# Side-chain replacements in a minibinder against a peptidyl-prolyl cis-trans isomerase

A phenylalanine in a loop was the only aromatic residue at this site on the target, a peptidyl-prolyl cis-trans isomerase. Around it lay a helical surface of leucines, isoleucine and threonines, and a glycine-rich loop. All structures and binding outcomes here came from computation, not from measurement.

Target sequence: MYFKTTKGNFVLRLFGKEAPLHTINMVTLAKTGFYNGLIFHRVVPGFVVQGGDPRGDGWGTGGIVLPDELNTVQYKEGIVGMPLAGKDTGGCQFFITLSPQPRLDYKYTVFGEVNQGMSVIEKLEIGDSIIKTIVIE

Starting binder sequence: MTREEEEYAERVADRLTAELRRTMPDSSNVEILESLYKKLEGFPFLTPRSFPYAASLVLRALWGQ

This is the structural model for those sequences.
């Protein structure tokens, strides 16, 4: 999945076998233009960048609530996870790790990884936006 | 999202909930989500905000009960 952002472009590879519901959801929302214009509302240096909230404040879910798809993929640098507000509360948001985060392992659904453009992700700041998403099948 | 978009999405969701309960009572969550999203694409008046709203109403009815 291709992301054009205000700091450059990056590519995510989604894990359709490990997290099929999360993969289907993100692909479908991207195809509808759901992510276009949404910001990275949370940037924690050395930890994660987080975006995909239509409210822009960390509390937007897009309305959809997914069951957790916990799996054995570990949080290294550039792993895509689902932020939660409790069990089975995943929605439209996502975070990307900026470094290995073993304390997140098995607690938040891993559903992708950065395939290209980790240097762009490292430059993201609060308020940077997703200009456009392109699904590459 | 306007009230008119919400009402349309609610009508779409009611229709699809009934249809999926009848046609997919024993299907996996993946099969249900794939079918739901494919069917929603056939409703051209859903917007980027009302599309996931309609989806959420269907999934609450099917997965929340």
């Amino acid at each position: 999945m291709y992301f054009k952002t205000t700091k450059g472009n990056f590519v995510l590879r989604l894990f359709g076998k490990e997290a099929p519901l999360h993969t289907i959801n993100m692909v479908t929302l991207a195809k509808t233009g759901f992510y276009n214009g949404l910001i990275f509302h949370r940037v924690v240096p050395g930890f994660v960048v987080q975006g995909g909230d239509p409210r822009g404040d960390g509390w937007g879910t897009g309305g959809i609530v997914l069951p957790d798809e916990l799996n054995t993929v570990q949080y290294k640098e550039g792993i895509v996870g689902m932020p939660l507000a409790g069990k089975d509360t995943g929605g439209c948001q996502f975070f990307i790790t900026l470094s290995p985060q073993p304390r997140l392992d098995y607690k938040y659904t891993v559903f992708g990884e950065v395939n290209q453009g980790m240097s762009v992700i490292e430059k993201l700041e609060i308020g940077d936006s997703i200009i456009k998403t392109i699904v590459i099948e | 999202m306007t009230r008119e978009e919400e009402e349309y999405a609610e009508r779409v969701a009611d229709r699809l909930t009934a249809e999926l309960r009848r046609t997919m009572p024993d299907s996996s969550n993946v099969e249900i989500l794939e079918s739901l999203y494919k069917k929603l694409e056939g409703f051209p008046f859903l917007t980027p905000r009302s599309f996931p709203y309609a989806a959420s109403l269907v999934l609450r009815a099917l997965w929340g009960q």

The 65-residue binder met the target through its second and third helices. Helix 2 ran along target Pro20, Leu21, Ile24, Asn25 and Thr28, while helix 3 stretched from target Phe34 past Ile64 to Pro67. Each variant was made from, and compared with, the best design so far, called the baseline.

1. Binder serine 27 went to alanine, arginine 49 to tyrosine and phenylalanine 51 to arginine. The predicted effect was strongly negative. In helix 3, Arg49 had hydrogen-bonded to the backbone of target Phe34, and Phe51 had covered target Thr28 and Thr32; loop residue Ser27 had no lasting contact. The variant could not be placed reliably. Trading an aromatic face for a charge was one plausible cause.

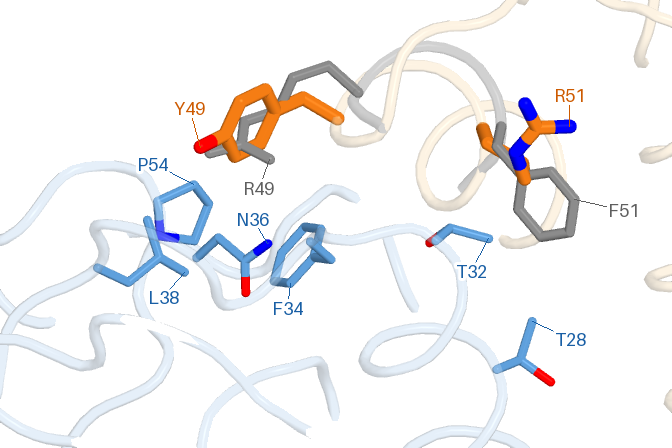
Arginine 49 to tyrosine and phenylalanine 51 to arginine, old side chains gray and new orange, with target Thr28, Thr32, Phe34 and Pro54 in blue. Only one of the repeated predictions is pictured each time, with dashes for its possible hydrogen bonds; the text goes by what most predictions agree on, which may be fewer bonds.

2. Changing binder glutamate 6 to isoleucine and proline 52 to alanine was predicted to boost binding greatly. Position 6, in helix 1, stayed off the interface. Pro52 had touched target Leu29, Phe34 and Ile64, whereas Ala52 kept only Phe34, and binder Pro48 gained contact with target Gly33 and Phe34. Removing a proline may have let helix 3 settle better, though neither replacement was tested alone. Both entered the baseline.

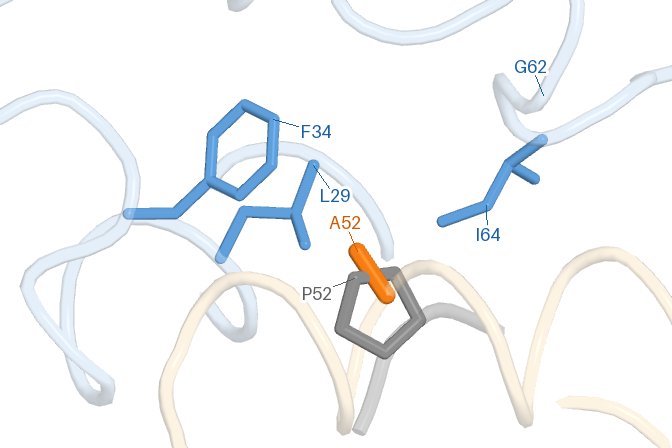
Proline 52 to alanine, with target Leu29, Phe34 and Ile64.

3. Binder asparagine 29 to valine, leucine 59 to valine and tryptophan 63 to tyrosine were together expected to hurt badly. Asn29 and Trp63 had both leaned on target Leu21, with Trp63 also reaching target Pro67, while Leu59 grazed target Ile64 and Val65. No dependable complex emerged. The smaller side chains at 59 and 63 may have left this hydrophobic patch underfilled.

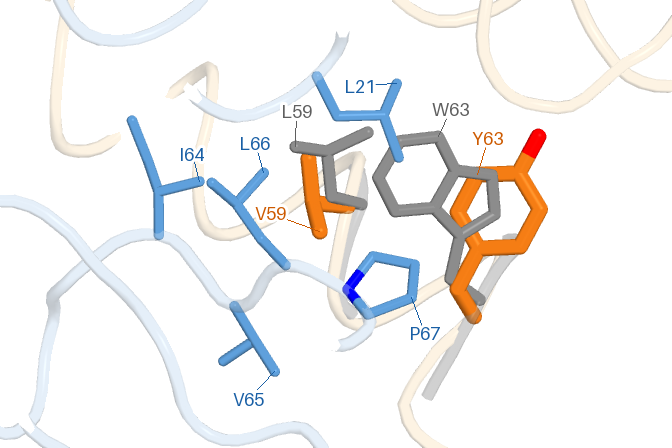
Tryptophan 63 to tyrosine and leucine 59 to valine, overlaid on the baseline pose near target Leu21, Val65 and Pro67.

4. This variant took binder proline 48 to glutamate, arginine 49 to phenylalanine and alanine 52 to valine, and was predicted to diminish binding sharply. Glu48 lost the proline's contact with target Gly33, Phe49 met target Phe34 and Pro54 as the arginine had, and Val52 reached beyond target Phe34 to Gly62 and Ile64. That extra contact may have reflected crowding by the branched valine.

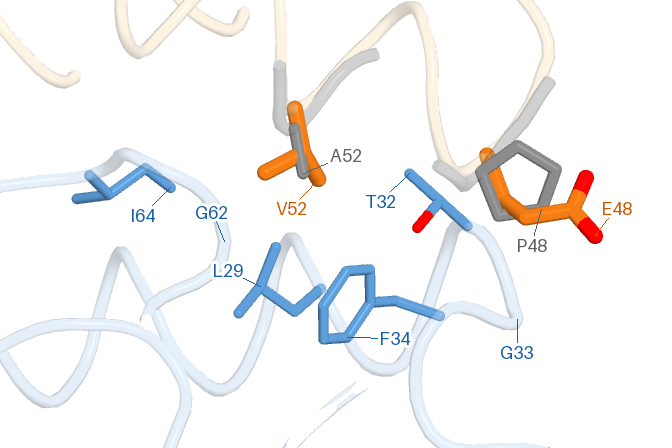
Alanine 52 to valine and proline 48 to glutamate, with target Gly33, Phe34 and Ile64.

5. For binder glutamate 10 to aspartate, alanine 52 to valine and serine 56 to asparagine, the predicted effect was negative. Position 10 lay outside the interface, and Val52 again reached target Ile64. The hydrogen bond from position 56 moved from the backbone of target Gly62 to that of Gly63. Binder Pro48 lost target Thr32 and binder Trp63 lost target Leu21, suggesting that added bulk had nudged helix 3.

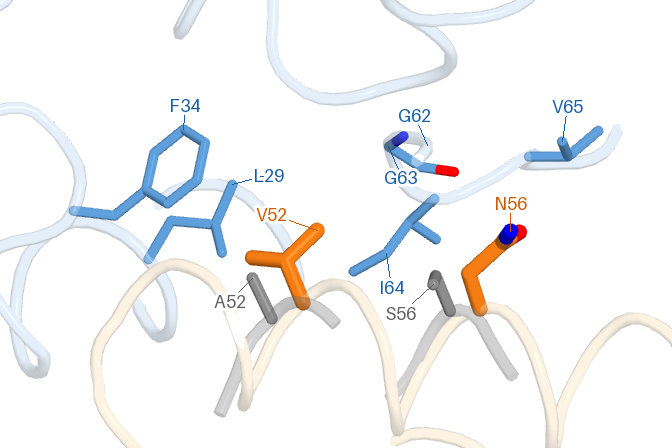
Serine 56 to asparagine and alanine 52 to valine, with target Gly62, Gly63 and Ile64.

6. Next came binder valine 30 to leucine, alanine 52 to serine and alanine 55 to phenylalanine, a set expected to hurt severely. Val30 had rested against target Pro20 and Leu21, Ala52 against target Phe34, and Ala55 against target Ile64. The variant's position was uncertain, but extra bulk at 30 and 55, or a hydroxyl at 52, could have disturbed these close nonpolar fits.

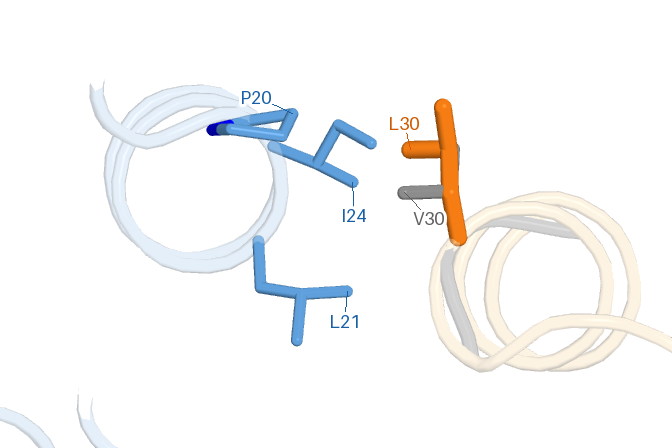
Valine 30 to leucine, overlaid on the baseline pose near target Pro20, Leu21 and Ile24.

7. Binder valine 30 to asparagine, leucine 33 to tryptophan and arginine 49 to histidine were predicted to diminish binding greatly. Val30 and Leu33 had formed a nonpolar face over target Pro20, Leu21 and Ile24, and Arg49 had lain along target Phe34 and Pro54. With no trustworthy arrangement to inspect, polarity and bulk on that helix 2 face remained only suspects.

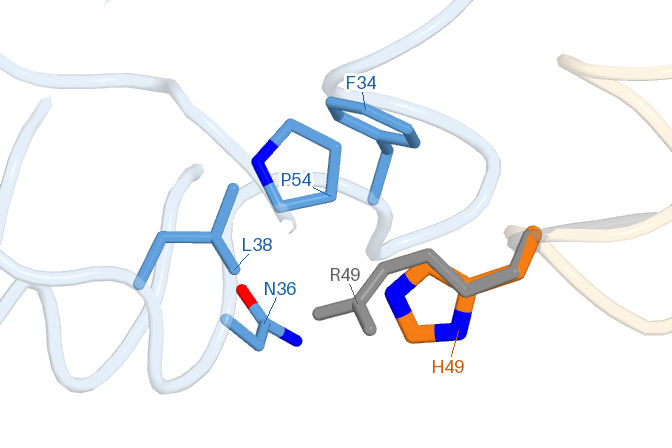
Arginine 49 to histidine, overlaid on the baseline pose near target Phe34 and Pro54.

8. With binder leucine 33 changed to phenylalanine, glutamate 34 to lysine and alanine 52 to aspartate, the predicted effect was heavily negative. Leu33 and Glu34 had shared target Ile24, and Ala52 had faced target Phe34. The new contacts could not be established. Burying a carboxylate beside that ring would probably be costly, because charged groups resist losing their water.

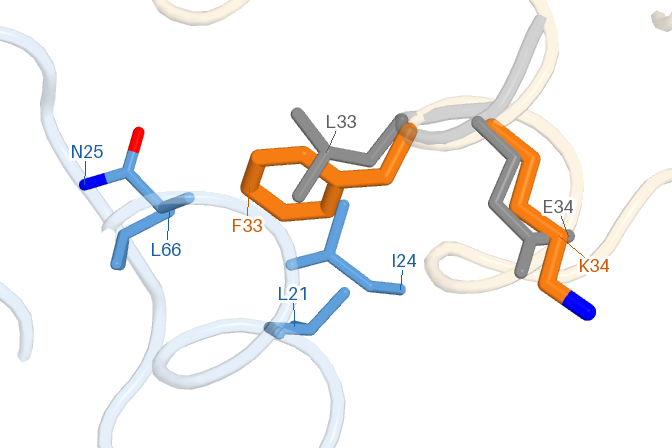
Leucine 33 to phenylalanine and glutamate 34 to lysine, overlaid on the baseline pose near target Leu21 and Ile24.

9. Pairing binder alanine 52 to phenylalanine with tryptophan 63 to phenylalanine was expected to hurt a great deal. No clear binding mode remained. A ring may not have fitted where the alanine's methyl had met target Phe34, and the smaller aromatic at 63 may not have spanned target Leu21 and Pro67.

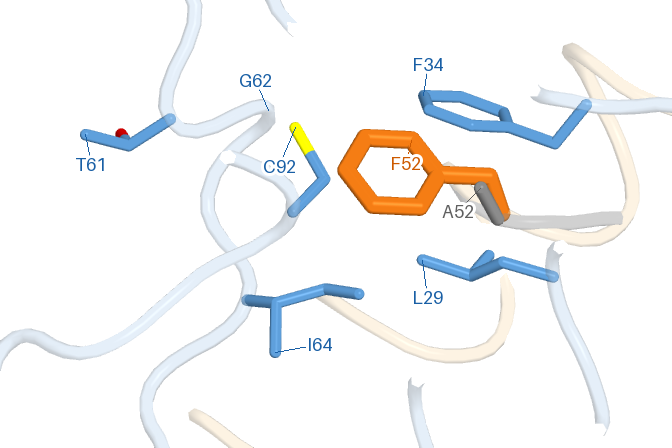
Alanine 52 to phenylalanine, with target Leu29, Phe34 and Ile64.

10. In binder helix 3, arginine 49 went to valine, serine 56 to valine and tryptophan 63 to tyrosine. This was predicted to diminish binding steeply. Ser56 had sat against target Gly63 and Ile64 and hydrogen-bonded to the backbone of target Gly62, which valine's side chain cannot do. Valine also favors helices poorly, and tyrosine offered target Leu21 and Pro67 less surface. The modelled complex was too uncertain to separate these possibilities.

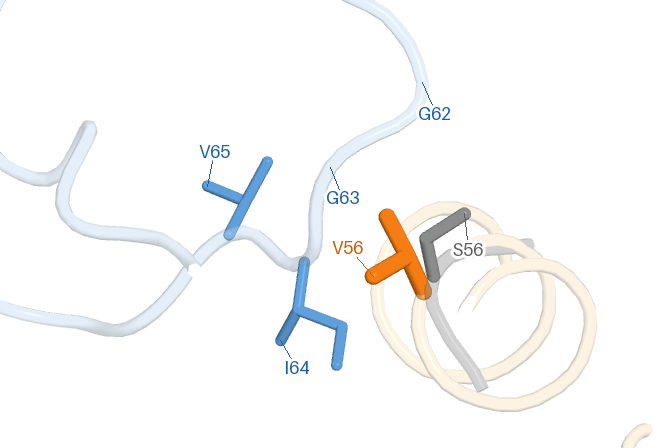
Serine 56 to valine, overlaid on the baseline pose near target Gly62, Gly63 and Ile64.

11. Binder asparagine 29 to phenylalanine, glutamate 34 to tryptophan and alanine 55 to phenylalanine had a strongly negative predicted effect. The original residues had touched target Leu21, Ile24 and Ile64, respectively. Although those partners were hydrophobic, the variant found no convincing fit, perhaps because the rings needed more room than the interface offered.

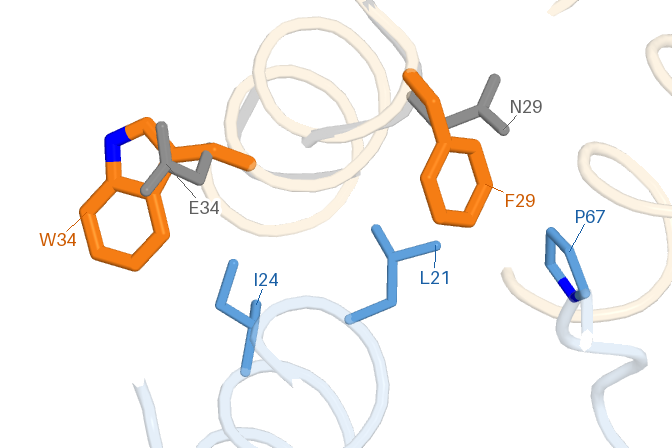
Asparagine 29 to phenylalanine and glutamate 34 to tryptophan, overlaid on the baseline pose near target Leu21 and Ile24.

12. Binder serine 27 to alanine, glutamate 41 to leucine and tyrosine 53 to phenylalanine were expected to help. Glu41 had lacked a stable partner, but Leu41 rested on target Thr28, and nearby binder Tyr37 gained packing against target Asn25. Position 27 stayed clear of the target, and 53 still only brushed target Gly62. A longer nonpolar face on helix 2 was a reasonable explanation, though Leu41 was not isolated. All three replacements were carried forward.

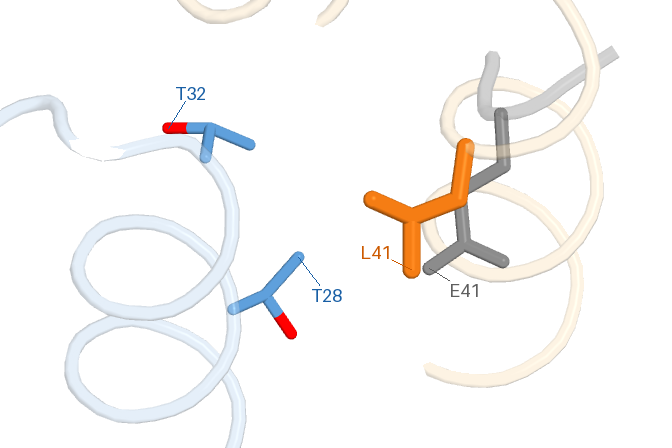
Glutamate 41 to leucine, with target Thr28 and Thr32.

13. Changing binder phenylalanine 51 to glutamine and alanine 52 to valine was predicted to diminish binding severely. Phe51 had lain across target Thr28 and Thr32, whose methyl groups can support a ring, and Ala52 had met target Phe34. The variant had no reliable placement. A flexible amide may have covered the threonines poorly, while valine again added bulk next door.

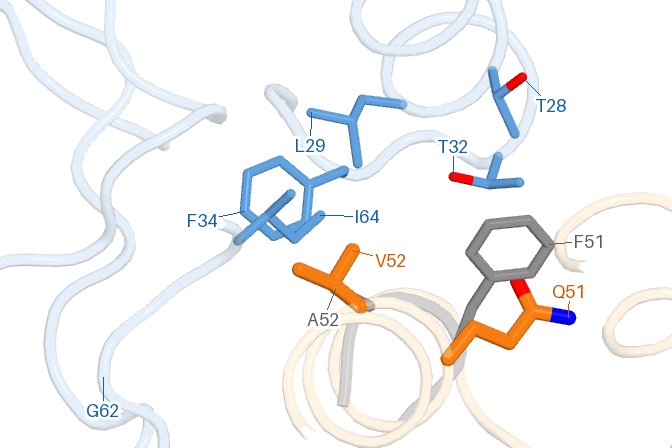
Alanine 52 to valine and phenylalanine 51 to glutamine, with target Thr28, Thr32 and Phe34.

14. Binder alanine 52 to valine and serine 56 to asparagine returned with phenylalanine 53 to arginine, and were expected to hurt greatly. Val52 spread onto target Gly62, Gly63 and Ile64, Asn56 hydrogen-bonded to the backbone of target Gly63, and Arg53 lost the faint touch on target Gly62. As in variant 5, the result suggested that this loop suited small side chains, even when larger ones made new contacts.

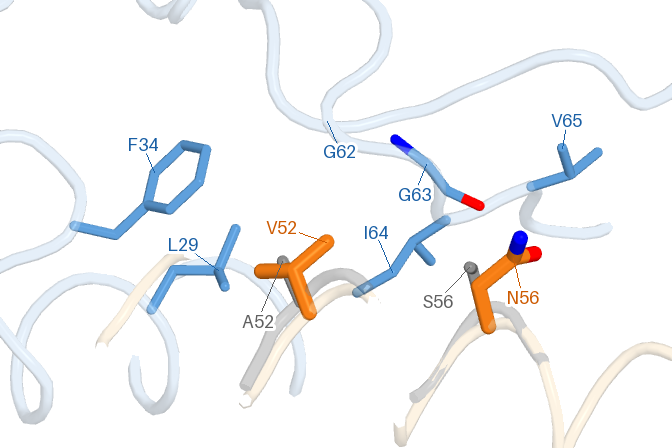
Alanine 52 to valine and serine 56 to asparagine, with target Phe34, Gly62, Gly63 and Ile64.

15. For binder glutamate 10 to aspartate, asparagine 29 to aspartate and phenylalanine 51 to glutamine, the predicted effect was large and negative. The bound geometry was unresolved. Position 10 had made no regular contact, so likelier causes were a new charge beside target Leu21 and the missing ring over target Thr28 and Thr32.

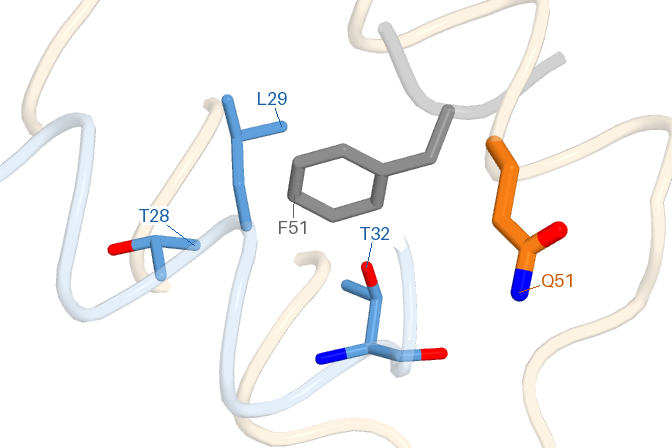
Phenylalanine 51 to glutamine, overlaid on the baseline pose near target Thr28, Leu29 and Thr32.

16. This variant took binder glutamate 34 to arginine, leucine 46 to glutamate and serine 50 to alanine, and was predicted to boost binding. Arg34 lay against target Ile24 just as the glutamate had, while loop position 46 and helix 3 position 50 stayed off the interface. The contacts did not explain the gain; altered charge or a steadier helix may have contributed. The baseline took all three.

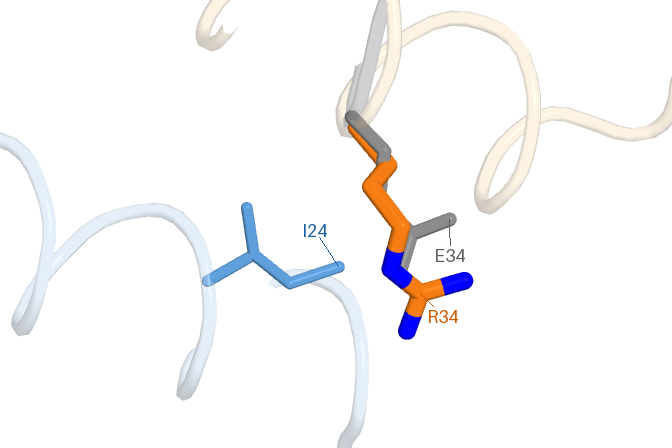
Glutamate 34 to arginine, with target Ile24.

17. Binder leucine 41 to arginine, arginine 49 to leucine and phenylalanine 53 to valine were expected to hurt badly. Position 41 gave up target Thr28 and merely skimmed target Lys31. Position 49 traded a glancing contact with target Arg55 for packing against Pro54, and Val53 brushed target Gly62. Binder Arg60 gained a hydrogen bond to the backbone of target Gly63, but binder Ala55 left target Ile64. The lost nonpolar packing may have outweighed the additions.

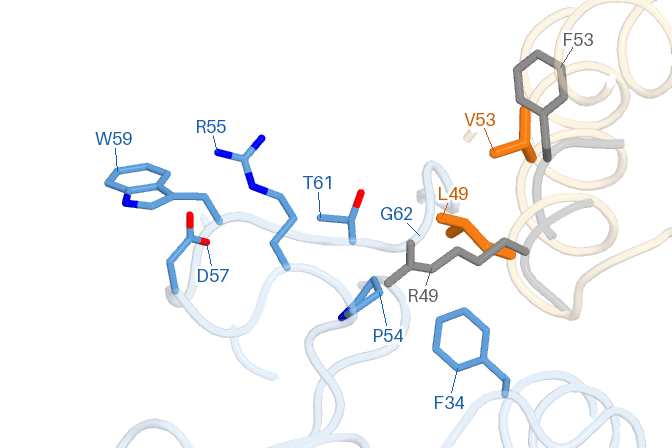
Arginine 49 to leucine and phenylalanine 53 to valine, with target Pro54, Arg55 and Gly62.

18. Near the binder's C-terminus, tryptophan 63 went to threonine and glutamine 65 to methionine, with a strongly negative predicted effect. Trp63 had bridged target Leu21 and Pro67, whereas Thr63 held no persistent contact. Position 65 shifted from target Val65 to Pro67, but the methionine apparently could not stand in for the broad indole ring.

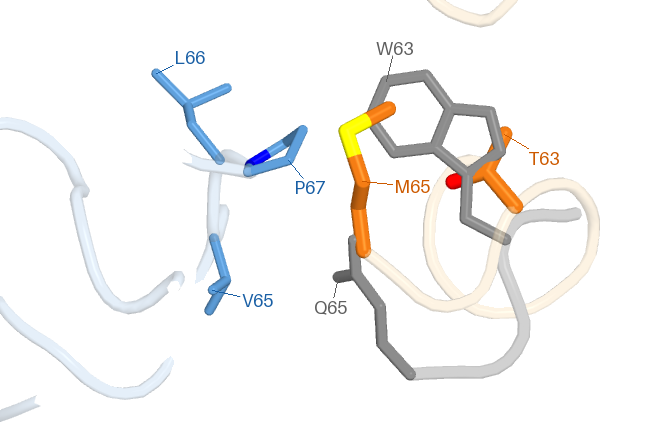
Glutamine 65 to methionine and tryptophan 63 to threonine, with the old binder overlaid on the new pose near target Val65 and Pro67.

19. Binder leucine 33 to arginine and phenylalanine 53 to aspartate were predicted to diminish binding greatly. Leu33 had nestled against target Leu21 and Ile24, while Phe53 had no consistent partner in this baseline. No credible complex was obtained, but a charge forced against those aliphatic side chains seemed the likelier problem.

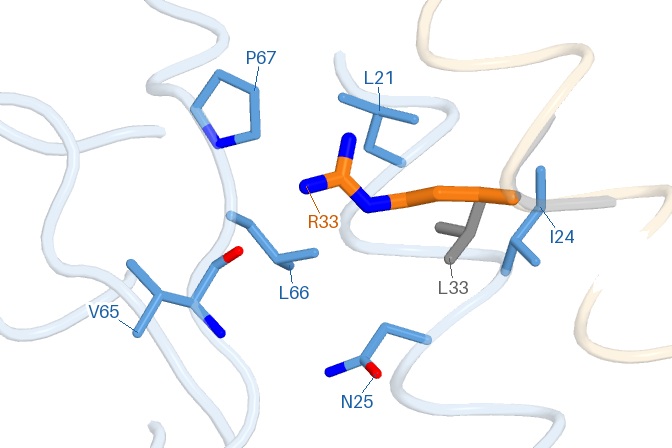
Leucine 33 to arginine, overlaid on the baseline pose near target Leu21 and Ile24.

The best design overall was variant 16, which had a confidently modelled interface and was predicted to bind far better than the start. It carried glutamate 6 to isoleucine, serine 27 to alanine, glutamate 34 to arginine, glutamate 41 to leucine, leucine 46 to glutamate, serine 50 to alanine, proline 52 to alanine and tyrosine 53 to phenylalanine.

Final binder sequence: MTREEIEYAERVADRLTAELRRTMPDASNVEILRSLYKKLLGFPFETPRAFAFAASLVLRALWGQ

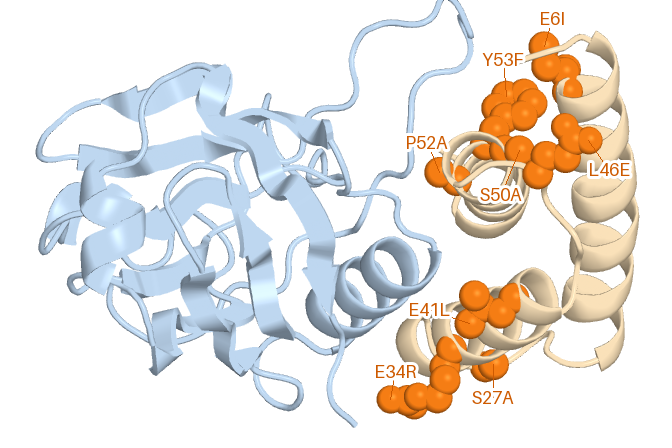
The whole final complex, with the target pale blue, the binder pale orange and side chains that differ from the start as orange spheres.

On binder helix 2, the predictions favored a mostly nonpolar face of moderate bulk: Val30 and Leu33 over target Pro20, Leu21 and Ile24, and Leu41 on target Thr28. Binder Tyr37 combined packing with a hydrogen bond to target Asn25. Neutral Asn29 and long-chained Arg34 completed that binder face.

On binder helix 3, they favored small residues flanked by aromatics. Phe51 covered target Thr28 and Thr32, and Trp63 spanned target Leu21 and Pro67. Between them, Ala52 faced target Phe34, while Ala55 and Ser56 fitted against the target loop around Ile64. Binder Pro48 lay against target Thr32, Gly33 and Phe34.

The predictions disfavored variants that enlarged binder positions 52, 55 or 56, shrank Trp63, made 51 polar, put charge at 29, 33 or 41, or added rings facing target Leu21 and Ile24. Because every variant combined replacements, these preferences were inferences from groups of changes.